# Reading a minibinder's interface with phosphopantetheine adenylyltransferase

The starting design was an 83-residue minibinder modelled against bacterial phosphopantetheine adenylyltransferase, an enzyme of coenzyme A biosynthesis.

Target: MSRRIALFAGSFDPYTNGHHAIVRKAAALFDEVVVLIGVNVNKKRAFDAGAMRDAIQAALDADALNARAVIHGGLVADYCAAHGIRWYVRGLRNAADYQYEEVNAPVNRLLNPDLETIYLRGDDCALSSSMVRELMAFGHCVDAYLPVPVRELIPSKTKETSEKA

Starting design: SFTLSFRVPASEYYRVFDFLQDFLDDNGLDTDDDPPELDPDADADDLVTLTFVVDNGGFQSIDDETIRKILEVLKDSLEALLA

Computed backbone of the complex, before any changes:
């Protein structure tokens, strides 16, 4: 019996409830889900990648999902080939998302023809990481959009490095 | 570094930029954080030039030929979608 491992990739800066909902759905379909944090050493992150990996793992564990968070600085297709992962999960909120996913398909086929893309419906009201970061920049509370362990990474306006880590 | 340049309707400019940024970020490539602001007087139907700079700065280098192939396929596919 072969295990079916799915991968869900993103920068996760930050990881949101929208992302988490997709991971929960994937975990119900596959034997294991790898949540891959794509990183680039030259790009500044709003949230430290290591801290985010630990927060994602805490959220996965809190829901008892057979899933693990990893950091990777390279092509998703190569990671999948090296780790025997055949299923690349993408979330779709609407038809416009799907139109752009058709742009991805030829690239992924070029890079790894054995990798199958699986689309799962996301919440069409979910905020993107960039929208969450923009709200934070304007001083808005974003807790409603983040899993609890990820909320712990947010510095407050008056307690930026608060006593809770 | 590499440059991806093509024409998009002004109404799609920021959405296309966000899509490219997300796709390339997922794959560990270095991308611009913010696009140049569009002319506030641009009509939604106006074609504007989107220029997107890509650099290989991840933990593991991706060879230049692979990056060029990725960007060529992305450009062709986006132009077909937006035509």
């Amino acid at each position: 019996m072969s295990r079916r491992i799915a991968l869900f990739a993103g920068s996760f800066d930050p990881y949101t409830n929208g992302h988490h909902a997709i991971v929960r759905k994937a975990a119900a379909l596959f034997d294991e889900v790898v949540v891959l944090i794509g990183v680039n050493v030259n790009k500044k992150r709003a949230f430290d990648a290591g801290a985010m990996r630990d927060a994602i793992q805490a959220a996965l564990d809190a829901d008892a999902l057979n899933a693990r968070a990893v950091i990777h600085g390279g092509l998703v297709a190569d990671y999948c080939a090296a780790h025997g992962i055949r299923w690349y999960v993408r979330g779709l909120r609407n038809a416009a998302d799907y139109q752009y996913e058709e742009v991805n398909a030829p690239v992924n086929r070029l890079l790894n023809p054995d990798l199958e893309t699986i689309y799962l419906r996301g919440d069409d009201c979910a905020l993107s990481s960039s929208m969450v970061r923009e709200l934070m920049a304007f001083g808005h509370c974003v807790d409603a959009y983040l899993p609890v362990p990820v909320r712990e990474l947010i510095p407050s306006k008056t307690k930026e490095t608060s006593e809770k880590a | 570094s590499f440059t991806l340049s093509f024409r998009v309707p002004a109404s799609e400019y920021y959405r296309v930029f966000d899509f490219l940024q997300d796709f390339l970020d997922d794959n560990g490539l270095d991308t611009d954080d913010d696009p140049p602001e569009l002319d506030p007087d641009a009509d939604a139907d106006d074609l504007v030039t989107l220029t997107f700079v890509v650099d290989n700065g991840g933990f593991q280098s991706i060879d230049d030929e692979t990056i060029r192939k990725i960007l060529e396929v992305l450009k062709d596919s986006l132009e077909a979608l937006l035509a």

The binder's two helices lay against a target helix bearing Tyr100, Val103, Asn104 and Val107. Binder Asp25 and Asp26 formed salt bridges with target Lys43 and Arg90, respectively, while a binder loop carrying Phe59 met target loops around Val39 and Gly73.

All structures and binding changes here came from computation, not experiment. Each design made swaps in the binder and was compared with the parent, the best design up to that point.

## Design 1: D26Y and I62W

With D26Y and I62W in place, the binder was predicted to underperform the parent. Asp26, in the first helix, had paired with target Arg90, and loop residue Ile62 had rested on target Leu75. Lost charge or added bulk could have been responsible, but no reliable pose emerged to tell them apart.

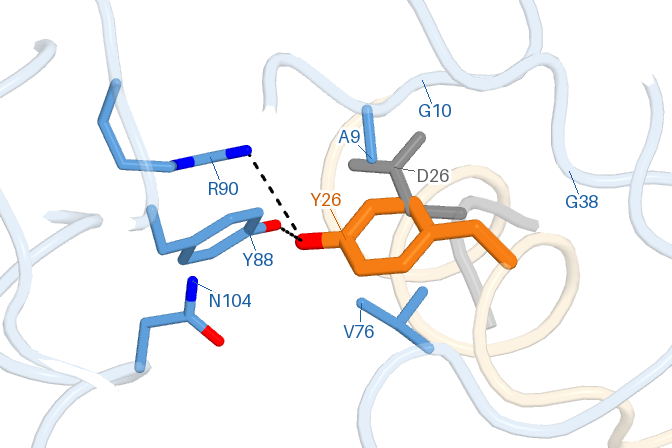
D26Y near target Gly10, Arg90 and Asn104, with the old side chain gray, the new one orange and target residues blue. Each close-up shows one of several predicted models, with close polar atoms joined by dashes; the discussion ignores those that don't recur across predictions.

## Design 2: L29Y and G58Y

Relative to the parent, L29Y and G58Y greatly weakened the predicted association. Binder Leu29 had hydrogen-bonded through its backbone to target Asn40, and Gly58 had grazed the same target loop. The new pose was uncertain, though large rings may have crowded these closely approaching loops.

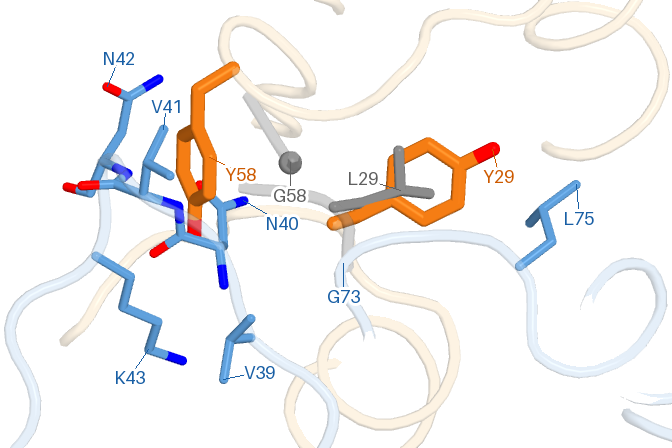
G58Y and L29Y laid onto the earlier pose, near target Val39, Asn40 and Gly73.

## Design 3: D26K and L78R

In the presence of D26K and L78R, modelled binding appeared diminished. No dependable pose was found. Lysine would have put a positive charge near target Arg90, while arginine replaced a second-helix leucine that had lain against target Tyr100 and Val103. Either could have been costly.

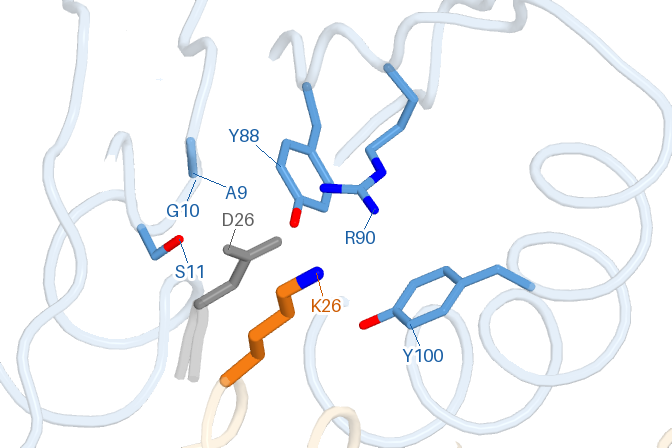
D26K near target Ser11, Arg90 and Tyr100.

## Design 4: D25K and L78A

The binder with D25K and L78A was expected to bind less avidly than the parent. Its placement was unresolved, but the swaps reversed the charge facing target Lys43 and shortened a hydrophobic side chain, plausibly sacrificing both attraction and packing.

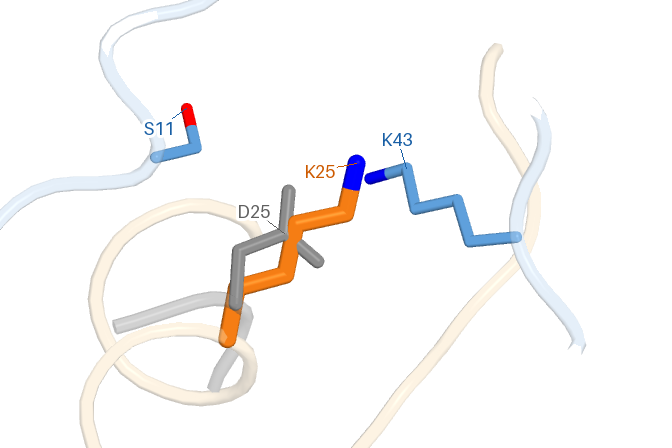
D25K laid onto the earlier pose, near target Ser11 and Lys43.

## Design 5: F19M and D22R

Following F19M and D22R, the binder was predicted to bind more strongly. Both sites lay in the first helix. Phe19 had touched target Tyr100, Val103 and Asn104, whereas the flexible methionine touched Gln99, Tyr100 and Val103. Asp22 had lacked a steady partner. Arginine formed a salt bridge with target Asp97, lay against Tyr100 and made a backbone hydrogen bond with it, despite nearby positive charges on target Arg90 and Arg93.

The pose shifted. Binder Glu12, Arg15 and Val16 left target Tyr100, while binder Arg15, Asp26 and Asn27 gained hydrogen bonds to target Gln99, Tyr100 and Asn104, respectively. The new salt bridge was a plausible contributor, but neither swap was tested alone. Both were carried forward in the new parent.

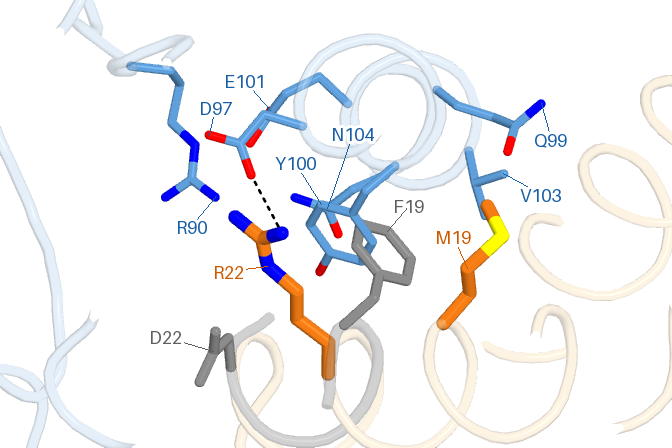
F19M and D22R near target Asp97, Gln99, Tyr100 and Val103.

## Design 6: L29F and F59K

Predicted affinity with L29F and F59K fell below the parent's. Binder Phe59 had spread across target Val39, Asn40, Gly73, Gly74 and Leu75, but lysine retained only Gly73. Phe29 gained a backbone hydrogen bond to target Asn40, apparently too little to offset the lost ring packing.

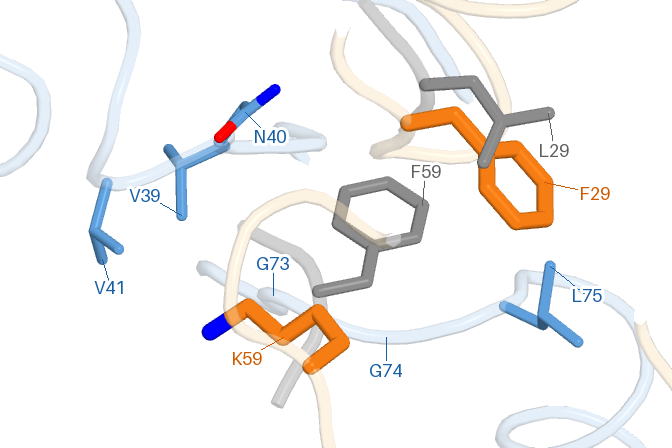
F59K and L29F near target Val39, Asn40, Gly73 and Leu75.

## Design 7: R22Y and F59Y

With R22Y and F59Y, the binder was computed to fall short of the parent. Tyr22 hydrogen-bonded to target Arg90 and Glu101 but could not preserve the salt bridge to Asp97. Tyr59 kept target Val39 and Gly73 and reached Val41, while losing Asn40, Gly74 and Leu75. Either exchange might have explained the decline.

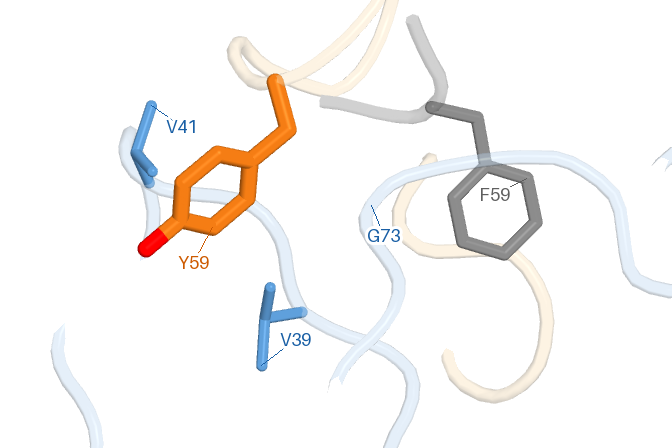
F59Y near target Val39, Val41 and Gly73, with the old binder laid onto the new pose.

## Design 8: R22Y and G58S

R22Y and G58S weakened the modelled association relative to the parent. The pose moved, and Tyr22 again traded target Asp97 for Arg90 and Glu101. Ser58 lost glycine's backbone hydrogen bond to target Asn40. The repeated result suggested that neutral hydrogen bonds were a poor substitute for the charge pair.

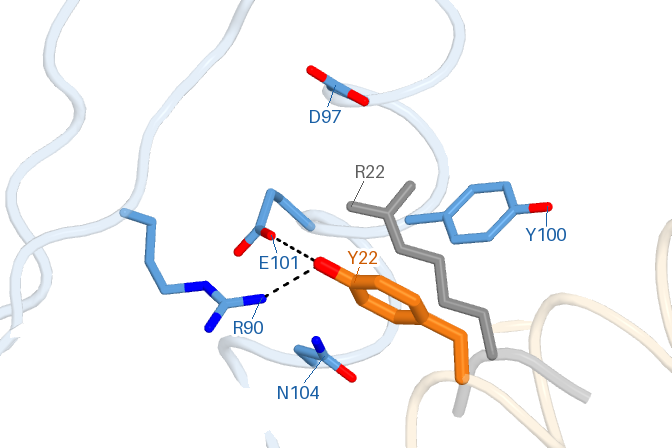
R22Y near target Arg90, Asp97, Tyr100 and Glu101.

## Design 9: N56Y and L78M

In the presence of N56Y and L78M, predicted binding was sharply diminished. Binder position 56 only brushed the target loop before and after, and Met78 touched target Val103 as leucine had. Binder Gly57 lost its backbone hydrogen bond to target Asn40, but the contacts did not explain so large a drop.

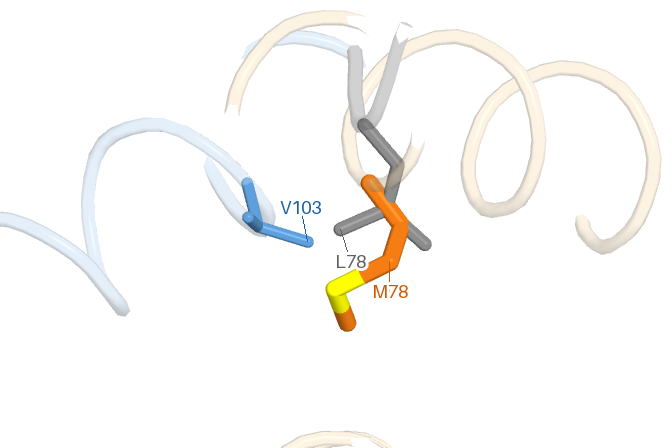
L78M beside target Val103.

## Design 10: K69D and V73E

The binder carrying K69D and V73E was expected to hold the target less avidly than the parent. In the second helix, position 69 remained peripheral. Val73 had covered target Pro106, Val107 and Leu110, whereas glutamate kept only Pro106. A carboxylate probably suited this nonpolar patch poorly.

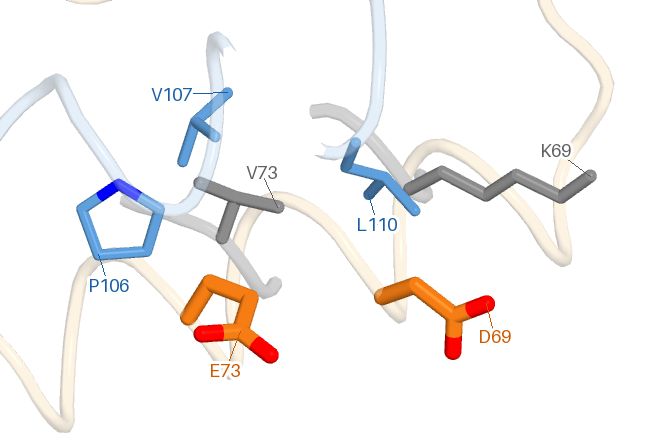
V73E and K69D near target Pro106, Val107 and Leu110.

## Design 11: D26N and N27R

Following D26N and N27R, computed binding was much weaker. Asn26 kept the hydrogen bond to target Tyr100 but lost the salt bridge to Arg90. Arg27 added contacts with target Leu75 and Asn108, yet binder Arg22 lost its pairing with target Asp97. The broken charge pairs may have outweighed the additions.

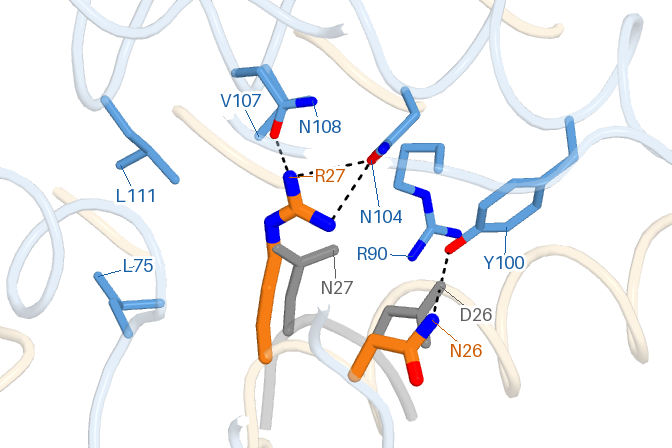
N27R and D26N near target Leu75, Arg90, Tyr100 and Asn108.

## Design 12: R22S and G57N

With R22S and G57N, predicted affinity dropped far below the parent's. Ser22 still touched target Tyr100 but no longer engaged Asp97. Asn57 lost the backbone hydrogen bonds that glycine had made with target Asn40 and Asn42, perhaps because the binder loop needed glycine's conformational freedom.

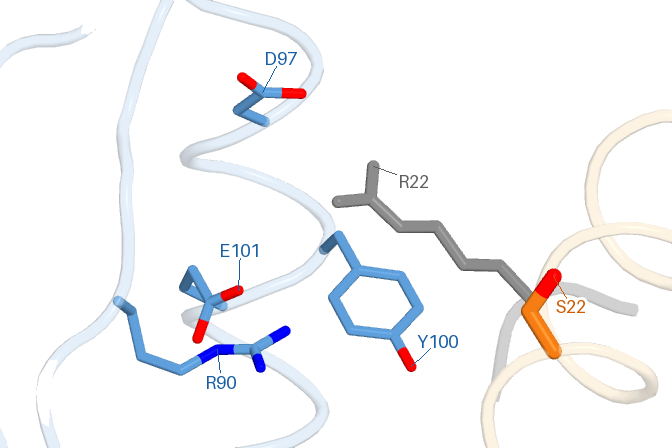
R22S near target Asp97 and Tyr100.

## Design 13: N27F and S77F

With N27F and S77F in place, the binder was predicted to outbind the parent. Asn27 had hydrogen-bonded to target Asn104 and touched Val107. Phenylalanine gave up that bond but lay against target Leu75, Asn104, Val107, Asn108 and Leu111. In the second helix, Phe77 exchanged serine's hydrogen bond to the target Val103 backbone for packing against Glu102 and Val103.

Binder Asp26 now hydrogen-bonded to target Asn104, and binder Asp30 to target Asn40 and Asn42. Covering more nonpolar surface while keeping Asn104 partnered probably helped, although the rings' separate contributions were unknown. Both swaps passed into the new parent.

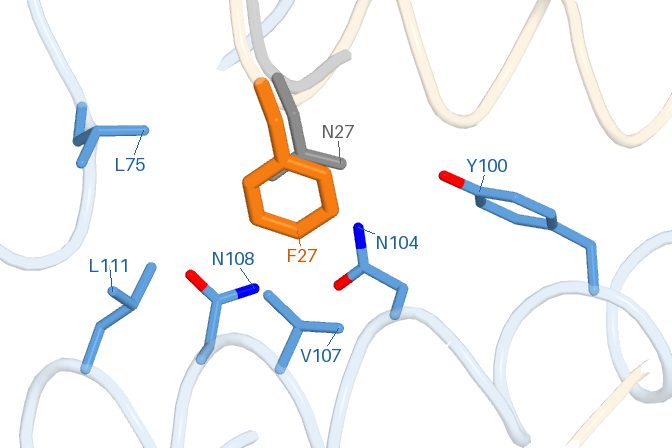
N27F near target Leu75, Asn104, Val107 and Leu111.

## Design 14: D26E and G57N

Relative to the parent, D26E and G57N severely weakened the predicted association. Glu26 kept aspartate's links to target Arg90, Tyr100 and Asn104 and added Tyr88. Position 57 made only glancing contact before and after. Binder Arg22 and Gly58 lost backbone hydrogen bonds to target Tyr100 and Asn40, respectively, hinting at a disturbed fit.

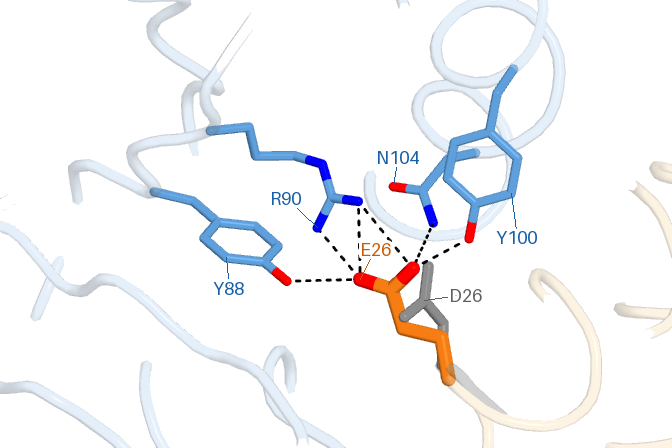
D26E near target Tyr88, Arg90, Tyr100 and Asn104.

## Design 15: D26P and F77P

In the presence of D26P and F77P, modelled binding appeared greatly diminished. No trustworthy pose was obtained. The swaps removed the partner of target Arg90 and the ring over target Val103. Proline also lacks a backbone amide hydrogen, so both binder helices may have been disrupted.

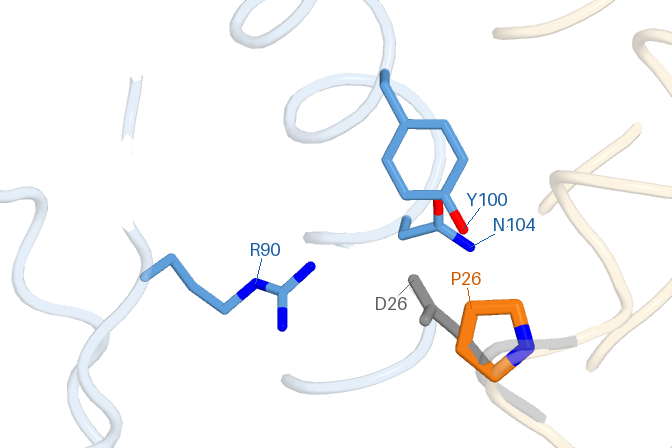
D26P near target Arg90, Tyr100 and Asn104.

## Design 16: Q21Y and D26E

The binder with Q21Y and D26E was expected to bind far less avidly than the parent. Gln21 had made no lasting contact, and tyrosine merely grazed target Lys43. Glu26 retained aspartate's partners, while binder Arg22 again lost its backbone hydrogen bond with target Tyr100. Glutamate's extra length may have mattered, but the contacts left the size of the loss unexplained.

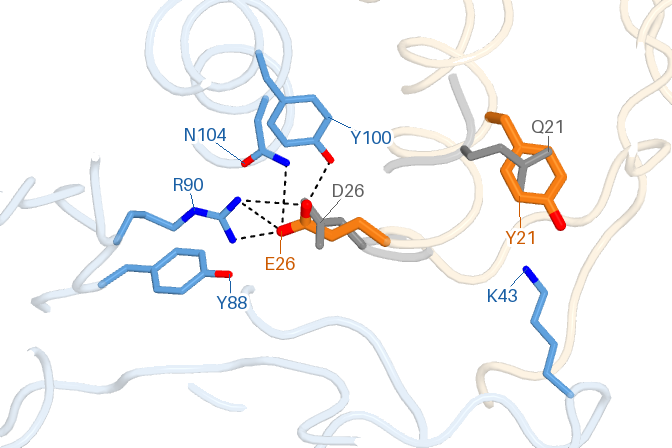
D26E and Q21Y near target Lys43, Arg90, Tyr100 and Asn104.

## Design 17: R22S and F59Y

Following R22S and F59Y, the binder was predicted to bind much more weakly. Tyr59 preserved phenylalanine's contacts, whereas Ser22 lost target Asp97 and scarcely reached Tyr100. Binder Asp30 also lost its hydrogen bonds to the target loop. Losing the arginine seemed the likelier cause, though it was not isolated.

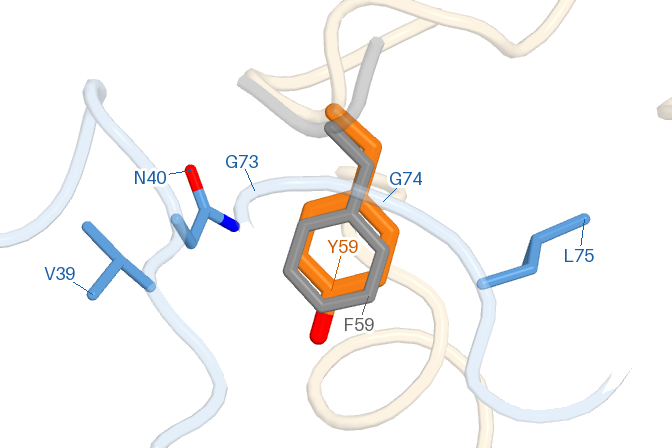
F59Y near target Val39, Asn40, Gly73 and Leu75.

## What this target wants from a binder

The best overall was Design 13, carrying F19M, D22R, N27F and S77F. It had a confidently modelled interface and far better predicted binding than the starting design.

Final design: SFTLSFRVPASEYYRVFDMLQRFLDDFGLDTDDDPPELDPDADADDLVTLTFVVDNGGFQSIDDETIRKILEVLKDFLEALLA

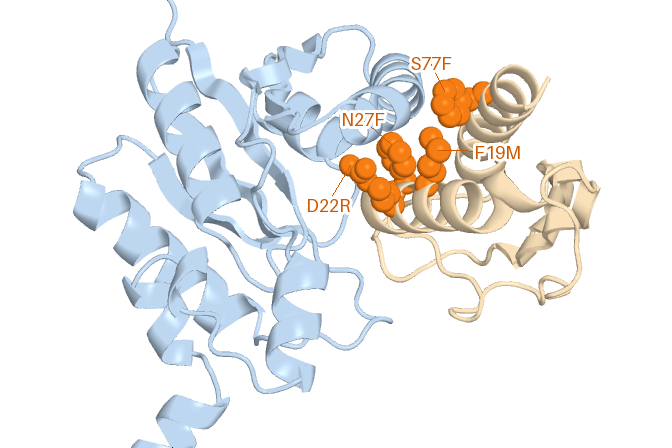
The final complex, with the target pale blue, the binder pale orange and side chains that differ from the start as orange spheres.

Because swaps came in pairs, individual preferences remained inferences. The predictions favored a positive arginine at binder position 22 facing target Asp97, and a short, negative aspartate at 26 facing target Arg90, Tyr100 and Asn104. Binder Asp25 supplied a further charge pair with target Lys43.

Around these, the predictions favored hydrophobic cover: binder Met19 against target Tyr100, Phe27 between target Leu75, Val107 and Leu111, Phe77 over target Val103, and Phe59 across the target loops. They also favored keeping binder Val73, Leu78 and the loop glycines at 57 and 58.

The changes to avoid, on these predictions, were removing or reversing the paired charges, lengthening Asp26, placing charges on nonpolar patches, enlarging the loop glycines and putting proline in the helices.